# Substitutions in a minibinder against a Chloroflexota CheW-like protein

The target was a CheW-like domain-containing protein from Chloroflexota.

Target sequence: MGPTLSDIEQRNMVVFRLHQQTYALPIEPILQIVEMVAITPIPQVSHAVEGVVNVHGATVPVVNLRRHLGLPEKALQLHTPILLVQTADWTVGLIVDEVADVLDLPAEQIARPADILPEGLGEAPVLQGLAHTKNGAILLLNLDHLFLPDQARALAQLAATPIENFMGLEETAPVEITQEDKT

Starting minibinder sequence: SIEELYEFFNSSEDNKFYIEIFEAAVDKDKEKLKKIYKEFRENEEIQKKYGDEVDELFEELLKKL

Here is the predicted structure of the unmutated complex.
Amino acid sequence: MGPTLSDIEQRNMVVFRLHQQTYALPIEPILQIVEMVAITPIPQVSHAVEGVVNVHGATVPVVNLRRHLGLPEKALQLHTPILLVQTADWTVGLIVDEVADVLDLPAEQIARPADILPEGLGEAPVLQGLAHTKNGAILLLNLDHLFLPDQARALAQLAATPIENFMGLEETAPVEITQEDKT
Amino acid sequence: SIEELYEFFNSSEDNKFYIEIFEAAVDKDKEKLKKIYKEFRENEEIQKKYGDEVDELFEELLKKL
């Protein structure tokens, strides 16, 4: 646990693909990786939001990262992964094409927007950095800036809404009776 | 304003412009940056709204490479 470990392992990343490019997120905010589940569509919050899913009784908004990043569309499939990611006080699901690996990226291999881009553009980047590896470039997403403030507020409001409000459940509670039907 | 240009680049539909610019700058790919710059200059709506800001941004980016 000493400083030596933090110096060696400070870039543990989950690596995933979108279109023709490879992306990464730090492993720490990733709570779980699940396969595609039924997504409940919602009124348009933004064009990148597919809807919400029920994760252990919690509402999790689901964002199509291809659409959010302006990449070509791809049809969602049953095995399409969703990264469940903790952002601030709420969880968001990020749809990706494929989860590829878990890598340790040395900090010195990461180019940062603030070091490369003009003032202002590099201060709130959607990308945390870019790493050149033997297998190609990896684009590191910045969760803190992945969503504009209004987008983040809308997603947080969805996450705070009870899941029952999206599944068509009302004051009637037939669910308890249905769960006892084992047939 | 430069703030409006940056918001345009960071909108959900135009995040790819930000990514392409950053990637090209990291790769020191002057030809790709010049292509992106040309596309913005040839877009009359962008040029009318952000022409000076686009010029300032891409001149600074190309100077760093």

All structures and binding outcomes described here were predicted by computation, and none was measured experimentally.

## K16→H

The K16→H substitution in binder helix 2 was computed to be neutral. K16 had formed a backbone-to-backbone hydrogen bond with target L69, whereas histidine only grazed target L69 and G70. Losing this bond carried no evident cost, and the starting sequence remained the working design.

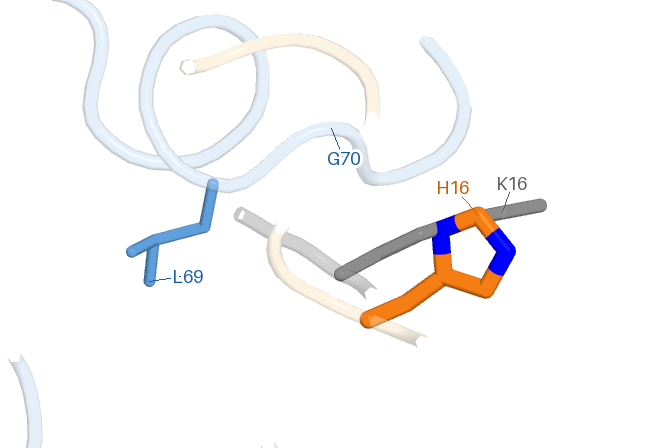
K16→H beside target L69 and G70, with the old side chain in gray, the new one in orange and target residues in blue. Each close-up shows one of several predicted models, with close polar atoms joined by dashes; the description keeps to bonds found in a majority of the models.

## F22→R, E23→R, E60→L and L61→F

Combining F22→R and E23→R in helix 2 with E60→L and L61→F in helix 4 was computed to be strongly unfavorable. Binder F22 had nestled among target R112, P113, I116, L117, L127, G129 and L130. Binder E23 had lain against target L130, and binder E60 and L61 against target P118.

The mutant could not be placed reliably on the target, so its contacts were unknown. Putting a charged arginine into the largely hydrophobic pocket was a plausible cause, although no substitution was tested separately. None was kept.

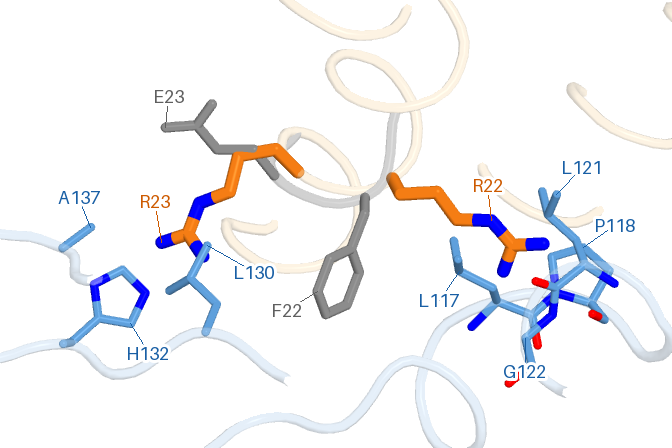
F22→R and E23→R, with the mutant overlaid on the earlier design's pose near target L117, P118, L121, L130 and H132.

## N10→H

In helix 1, N10→H made no appreciable computed difference and was not retained. Asparagine had only brushed target A124, V126 and L148. Histidine rested against target L121 and A124 and hydrogen-bonded to the L121 backbone, but binder N15 and K16 lost their interactions with target L69, which may have offset the gain.

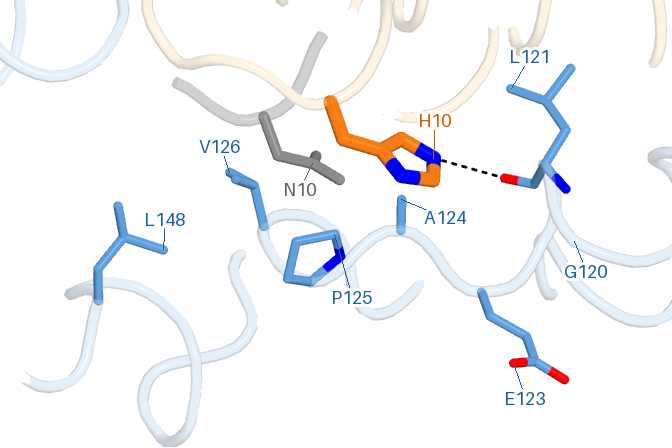
N10→H with target L121, A124, V126 and L148.

## N10→H, S11→R, K16→H and K64→R

The mutant carrying N10→H, S11→R, K16→H and K64→R was computed to be favorable and became the working design. Binder H10 replaced the asparagine's marginal contacts with hydrogen bonds to the backbone of target L121 and E123 and packing against P125. Binder H16 kept the backbone bond to target L69 and also leaned on L69 and G70. In helix 1, R11 remained, like serine, at the fringe of target L148. In helix 4, R64 settled against target P118, which lysine had only skimmed, while binder L57 lost its contact with that proline.

Each histidine had been neutral alone, suggesting that the benefit came from one or both arginines or from the combination.

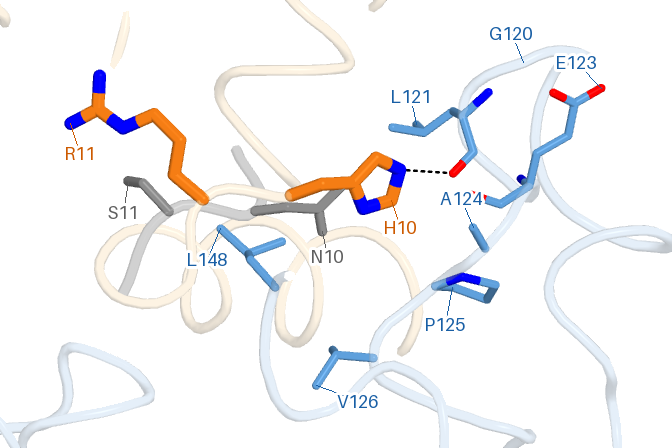
N10→H and S11→R near target L121, E123, P125 and L148.

## D14→L, F40→M and K48→R

Together, D14→L in helix 2, F40→M in helix 3 and K48→R in helix 4 were computed to be favorable, and all were carried forward. Their own contacts did little to explain this. Binder L14 lightly touched target L69, where aspartate had made no persistent contact, and positions 40 and 48 had none before or after.

Helix 1 contacts shifted, however. Binder I2 gained target L121, and binder E3 reached target G120 while approaching the like-charged E123. Binder Y6 lost target G120, and binder F9 and H10 lost their respective packing and hydrogen bond with target L121. An indirect effect on the binder's fold or seating was therefore possible.

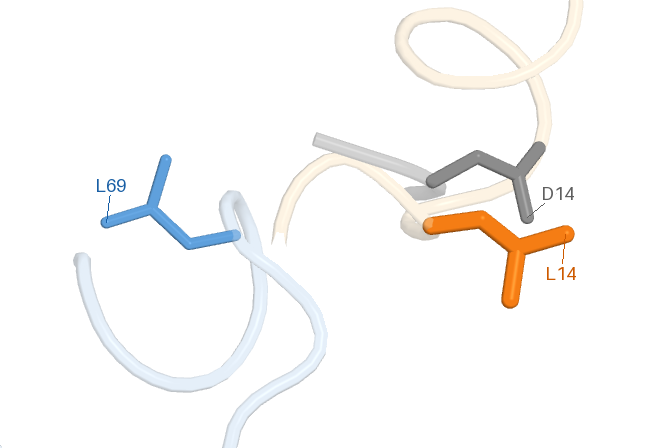
D14→L beside target L69.

## H16→K, Y18→I, F22→Y and R64→E

The set H16→K, Y18→I, F22→Y and R64→E was computed to be unfavorable and was discarded. In helix 2, binder Y18 had spanned target L117, L121, P125, V126 and L127 and hydrogen-bonded to the L121 backbone, whereas the smaller isoleucine scarcely reached A124 and V126. Binder Y22 gained a hydrogen bond to the target A124 backbone but lacked phenylalanine's contacts with R112, I116, G129 and L130. Binder E64 largely withdrew from target P118, while K16 preserved the histidine's contacts.

New hydrogen bonds from binder Y6 and H10 did not rescue the mutant. Poorer packing at positions 18 and 22 was the likeliest explanation, though neither was isolated.

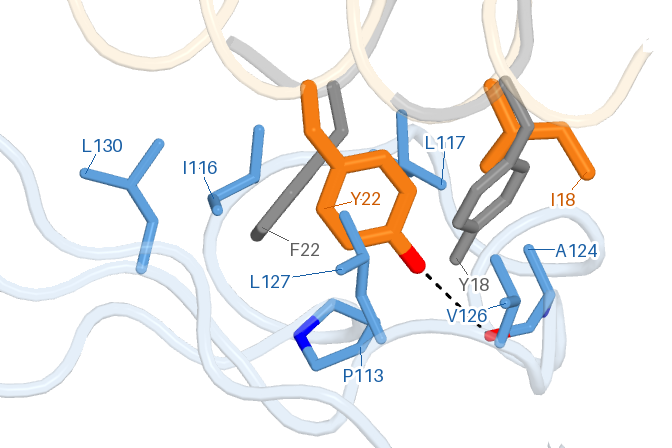
F22→Y and Y18→I among target P113, I116, L117, A124, V126 and L127.

## H10→E, E13→Q and V26→H

A strongly unfavorable outcome was computed for H10→E, E13→Q and V26→H, leaving the working design unchanged. Binder E13, in the loop after helix 1, had lain against target H47, R67 and H68 and hydrogen-bonded to H47 and the A48 backbone. Glutamine instead bonded only to target S46, suggesting that the negative charge had suited this arginine and histidine patch.

Binder position 10 exchanged target V126 for P125 while keeping L148. In helix 2, position 26 exchanged target A111 for L130 and H132 while keeping I116. Binder Y6 and Y18 also lost hydrogen bonds to the target backbone, so the penalty may have had several sources.

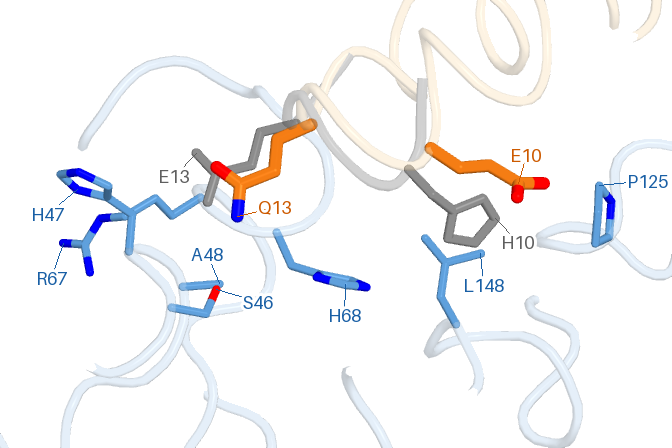
E13→Q and H10→E with target S46, H47, R67, H68, P125 and L148.

## E23→Q

E23→Q in helix 2 was computed to be neutral and was not adopted. Glutamine preserved the hydrogen bond to target Q21 and the contact with L130, losing only L139. The negative charge therefore appeared dispensable here.

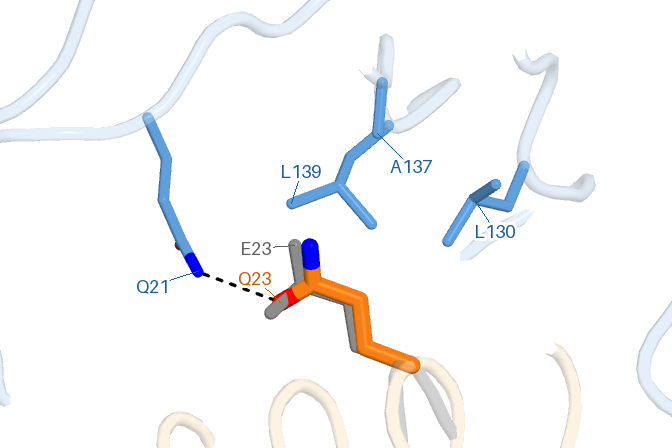
E23→Q near target Q21, L130 and L139.

## V26→H

On its own, V26→H was computed to be unfavorable, so valine stayed. Valine had fitted against target A111 and I116, whereas the larger, more polar histidine lay against L130 and H132. Binder N15 and H16 gained contacts elsewhere, and binder E3 lost target G120. The site seemed to prefer a compact hydrophobic residue. The penalty was smaller than with H10→E and E13→Q present, implying that one or both of those had added to it.

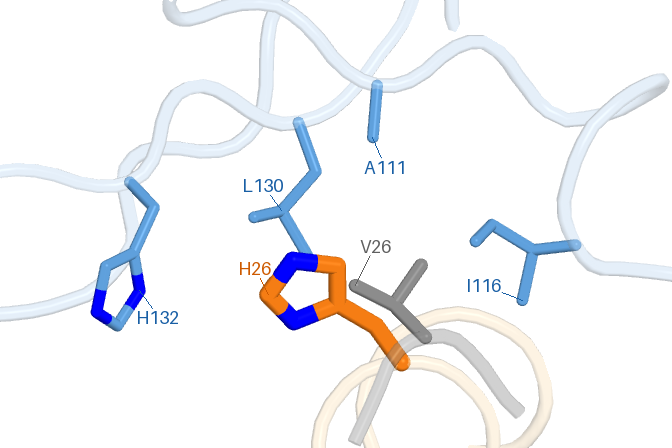
V26→H among target A111, I116, L130 and H132.

## R64→H

Predicted binding was essentially unchanged by R64→H in helix 4. Arginine had rested on target P118, and histidine made no lasting contact with the target, so that interaction seemed to contribute little by itself. The working design kept R64.

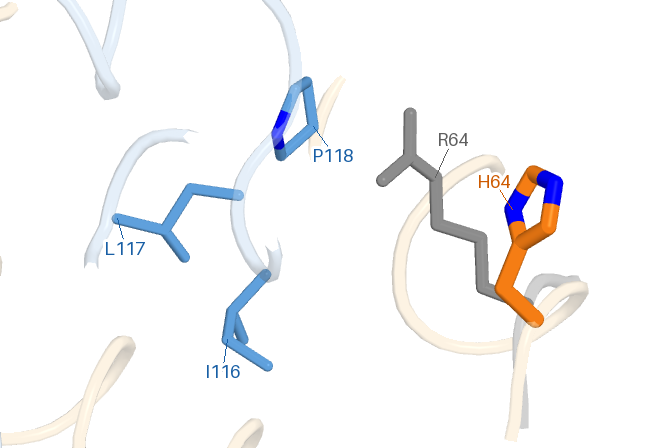
R64→H beside target I116, L117 and P118.

## I2→S, E13→V and I19→L

The mutant with I2→S, E13→V and I19→L was computed to be markedly unfavorable and was dropped. Serine in helix 1 gave up the isoleucine's contacts with target G120 and L121. Binder V13 touched only target H68, without the glutamate's hydrogen bonds to H47 and A48. In helix 2, binder I19 had engaged target Y23, L69, L127 and L139, but leucine, equal in size and differently branched, retained only L127.

Any of these losses could have mattered. This large penalty again accompanied removal of binder E13, which supported a role for the glutamate without proving it.

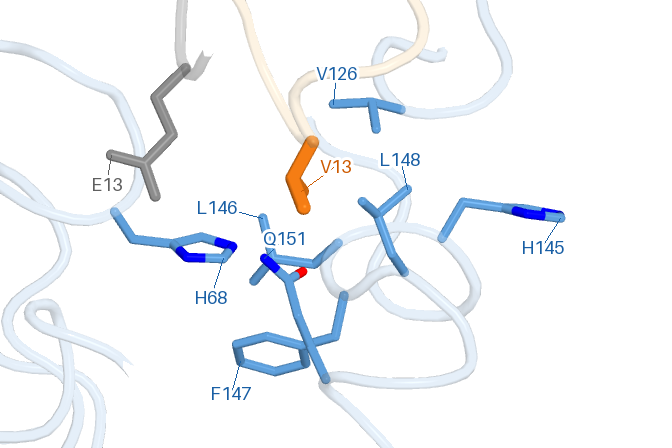
E13→V, with the previous binder overlaid on the new pose near target H68, V126, H145 and L148.

## L61→M

The computed effect of L61→M in helix 4 was negligible, and leucine was retained. Flexible methionine kept the contact with target P118 and extended to L117, suggesting that either hydrophobic side chain sufficed.

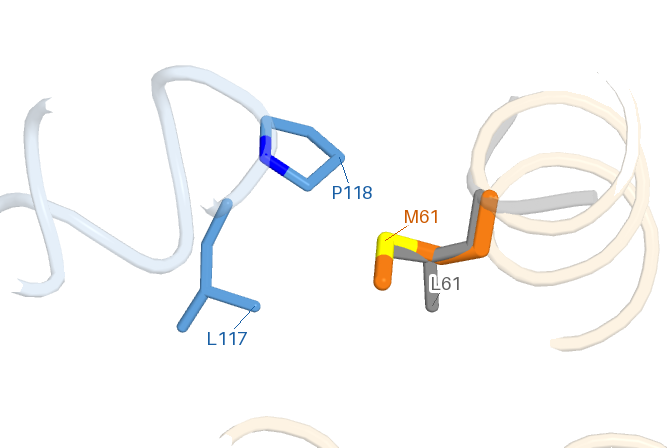
L61→M beside target L117 and P118.

## E3→T

Near the start of helix 1, E3→T was computed to be neutral and was not carried forward. Threonine removed the negative charge close to target E123 but loosened the contact with G120, while binder H10 gained target L146. These changes may have been minor or may have cancelled out.

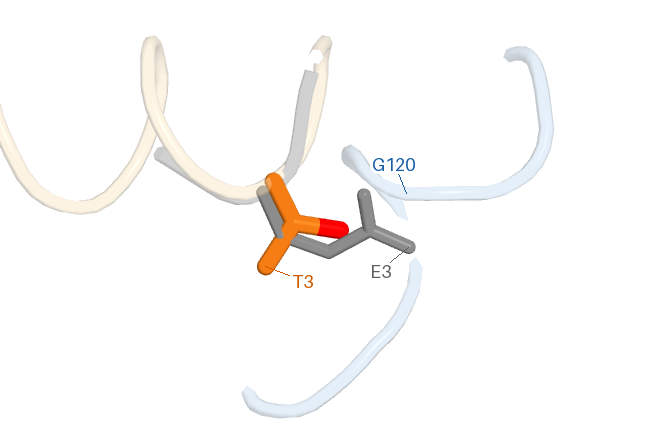
E3→T beside target G120.

## N15→L

N15→L in helix 2 was computed to be favorable and entered the working design. Leucine preserved both the backbone hydrogen bond and the packing with target L69, and it added contact with target V126. Replacing a polar amide with a hydrocarbon side chain between these nonpolar residues probably accounted for the gain.

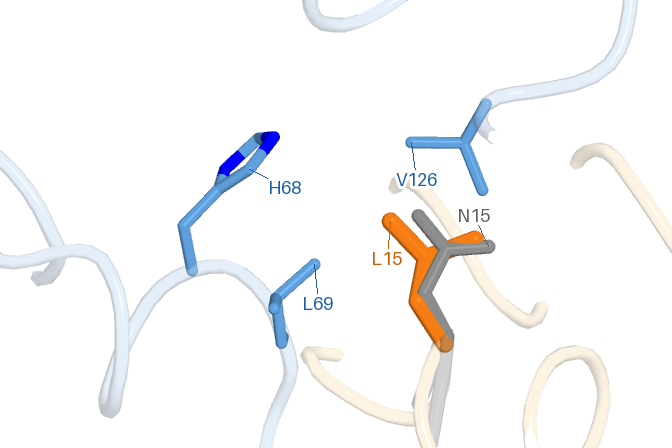
N15→L with target H68, L69 and V126.

## E3→R, Y6→R, H16→E and L61→I

Introduced together, E3→R, Y6→R, H16→E and L61→I were computed to be unfavorable, and none was kept. Binder R3 traded contact with target G120 for a salt bridge to E123. Binder R6 stayed against target L121 and reached E123, replacing the tyrosine's hydrogen bond to the V126 backbone with bonds to the G120 and E123 backbone. Binder E16 kept its bond to target L69 but lost G70, and binder I61 still met target P118.

Binder Y18 also lost its hydrogen bond to target L121. The new polar interactions apparently failed to make up for those displaced, although no single substitution could be blamed.

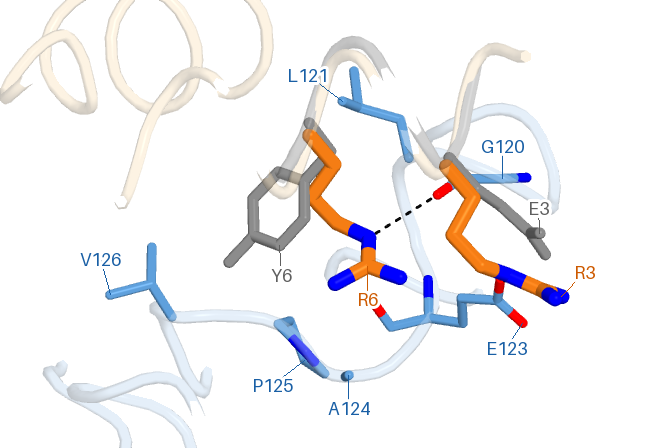
Y6→R and E3→R near target G120, L121, E123 and V126.

## I2→A, H10→N and E23→V

The combination of I2→A, H10→N and E23→V was computed to be unfavorable and was set aside. Binder A2 still touched target G120 and L121. Binder N10 kept target L148 and bonded to Q151, but lacked the histidine's contact with F147 and hydrogen bond to the H145 backbone. Binder V23 lay against target L130 and L139 but could not hydrogen-bond to Q21, and binder I19 lost target Y23.

The neutral E23→Q mutant had preserved the bond to target Q21, so its loss here was one possible cause, as was the change at position 10.

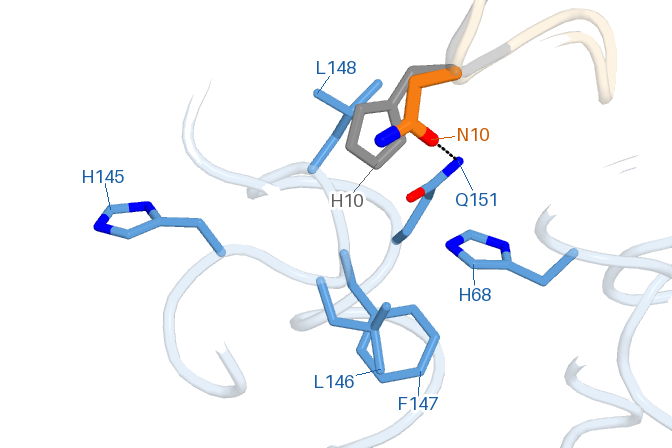
H10→N among target H145, F147, L148 and Q151.

## L57→V

Shortening a helix 4 side chain through L57→V left computed binding about the same. Valine kept the leucine's contact with target L121 but not P118, from which binder R64 also disengaged. Extensive coverage of this proline seemed unnecessary. The working design kept L57.

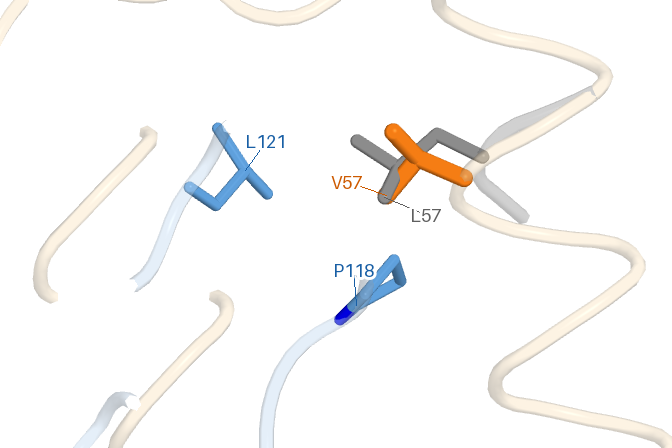
L57→V beside target P118 and L121.

## D27→E

D27→E in helix 2 was computed to be neutral and was not adopted. Aspartate had hydrogen-bonded to target H132, whereas the longer glutamate found no stable partner, suggesting that this bond added little.

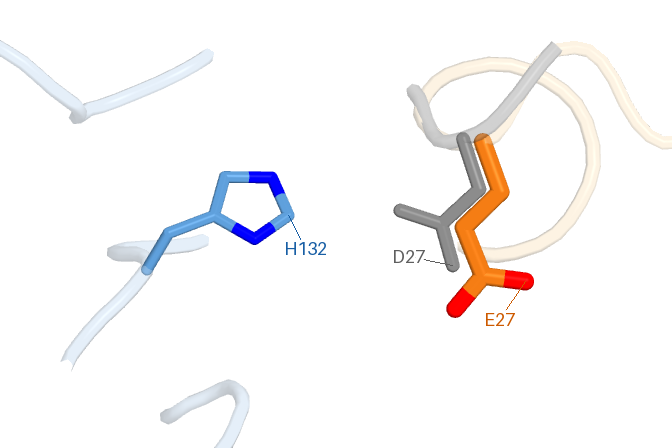
D27→E beside target H132.

## Final design and predicted preferences

The best design carried N10→H, S11→R, D14→L, N15→L, K16→H, F40→M, K48→R and K64→R. It was computed to be far more favorable than the starting sequence, and its interface was predicted with confidence.

Final sequence: SIEELYEFFHRSELLHFYIEIFEAAVDKDKEKLKKIYKEMRENEEIQRKYGDEVDELFEELLKRL

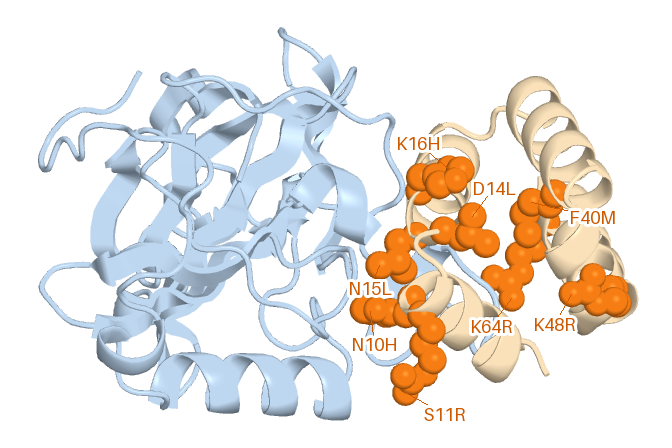
The whole final complex, with the target in pale blue, the binder in pale orange and side chains that differ from the start as orange spheres.

The predictions favored a hydrophobic face on binder helix 2 as the core of the interface. Binder F22 occupied the pocket around target I116, L117 and L130, and binder Y18 combined aromatic packing with a hydrogen bond to the target L121 backbone. The aliphatic binder residues L15, I19 and V26 completed the face. Single substitutions directly supported leucine over asparagine at position 15 and valine over histidine at 26, whereas support for positions 18, 19 and 22 came from contacts and combined mutants.

Around this core, the favored designs placed an acidic E13 near target H47 and R67, and a hydrogen-bonding glutamate at position 23 near target Q21, where glutamine served about as well. In the final helix 1, binder Y6 and H10 bonded to the target backbone, and binder R11 formed a salt bridge with target D150. Binder positions 3, 27, 57, 61 and 64 tolerated the single substitutions tried.

The predictions disfavored mutants that put charge or a hydroxyl at position 22, removed the aromatic ring at 6 or 18, removed the carboxylate at 13, or placed a bulkier polar residue at 26. Added hydrogen bonds or a salt bridge did not rescue mutants that gave up these features.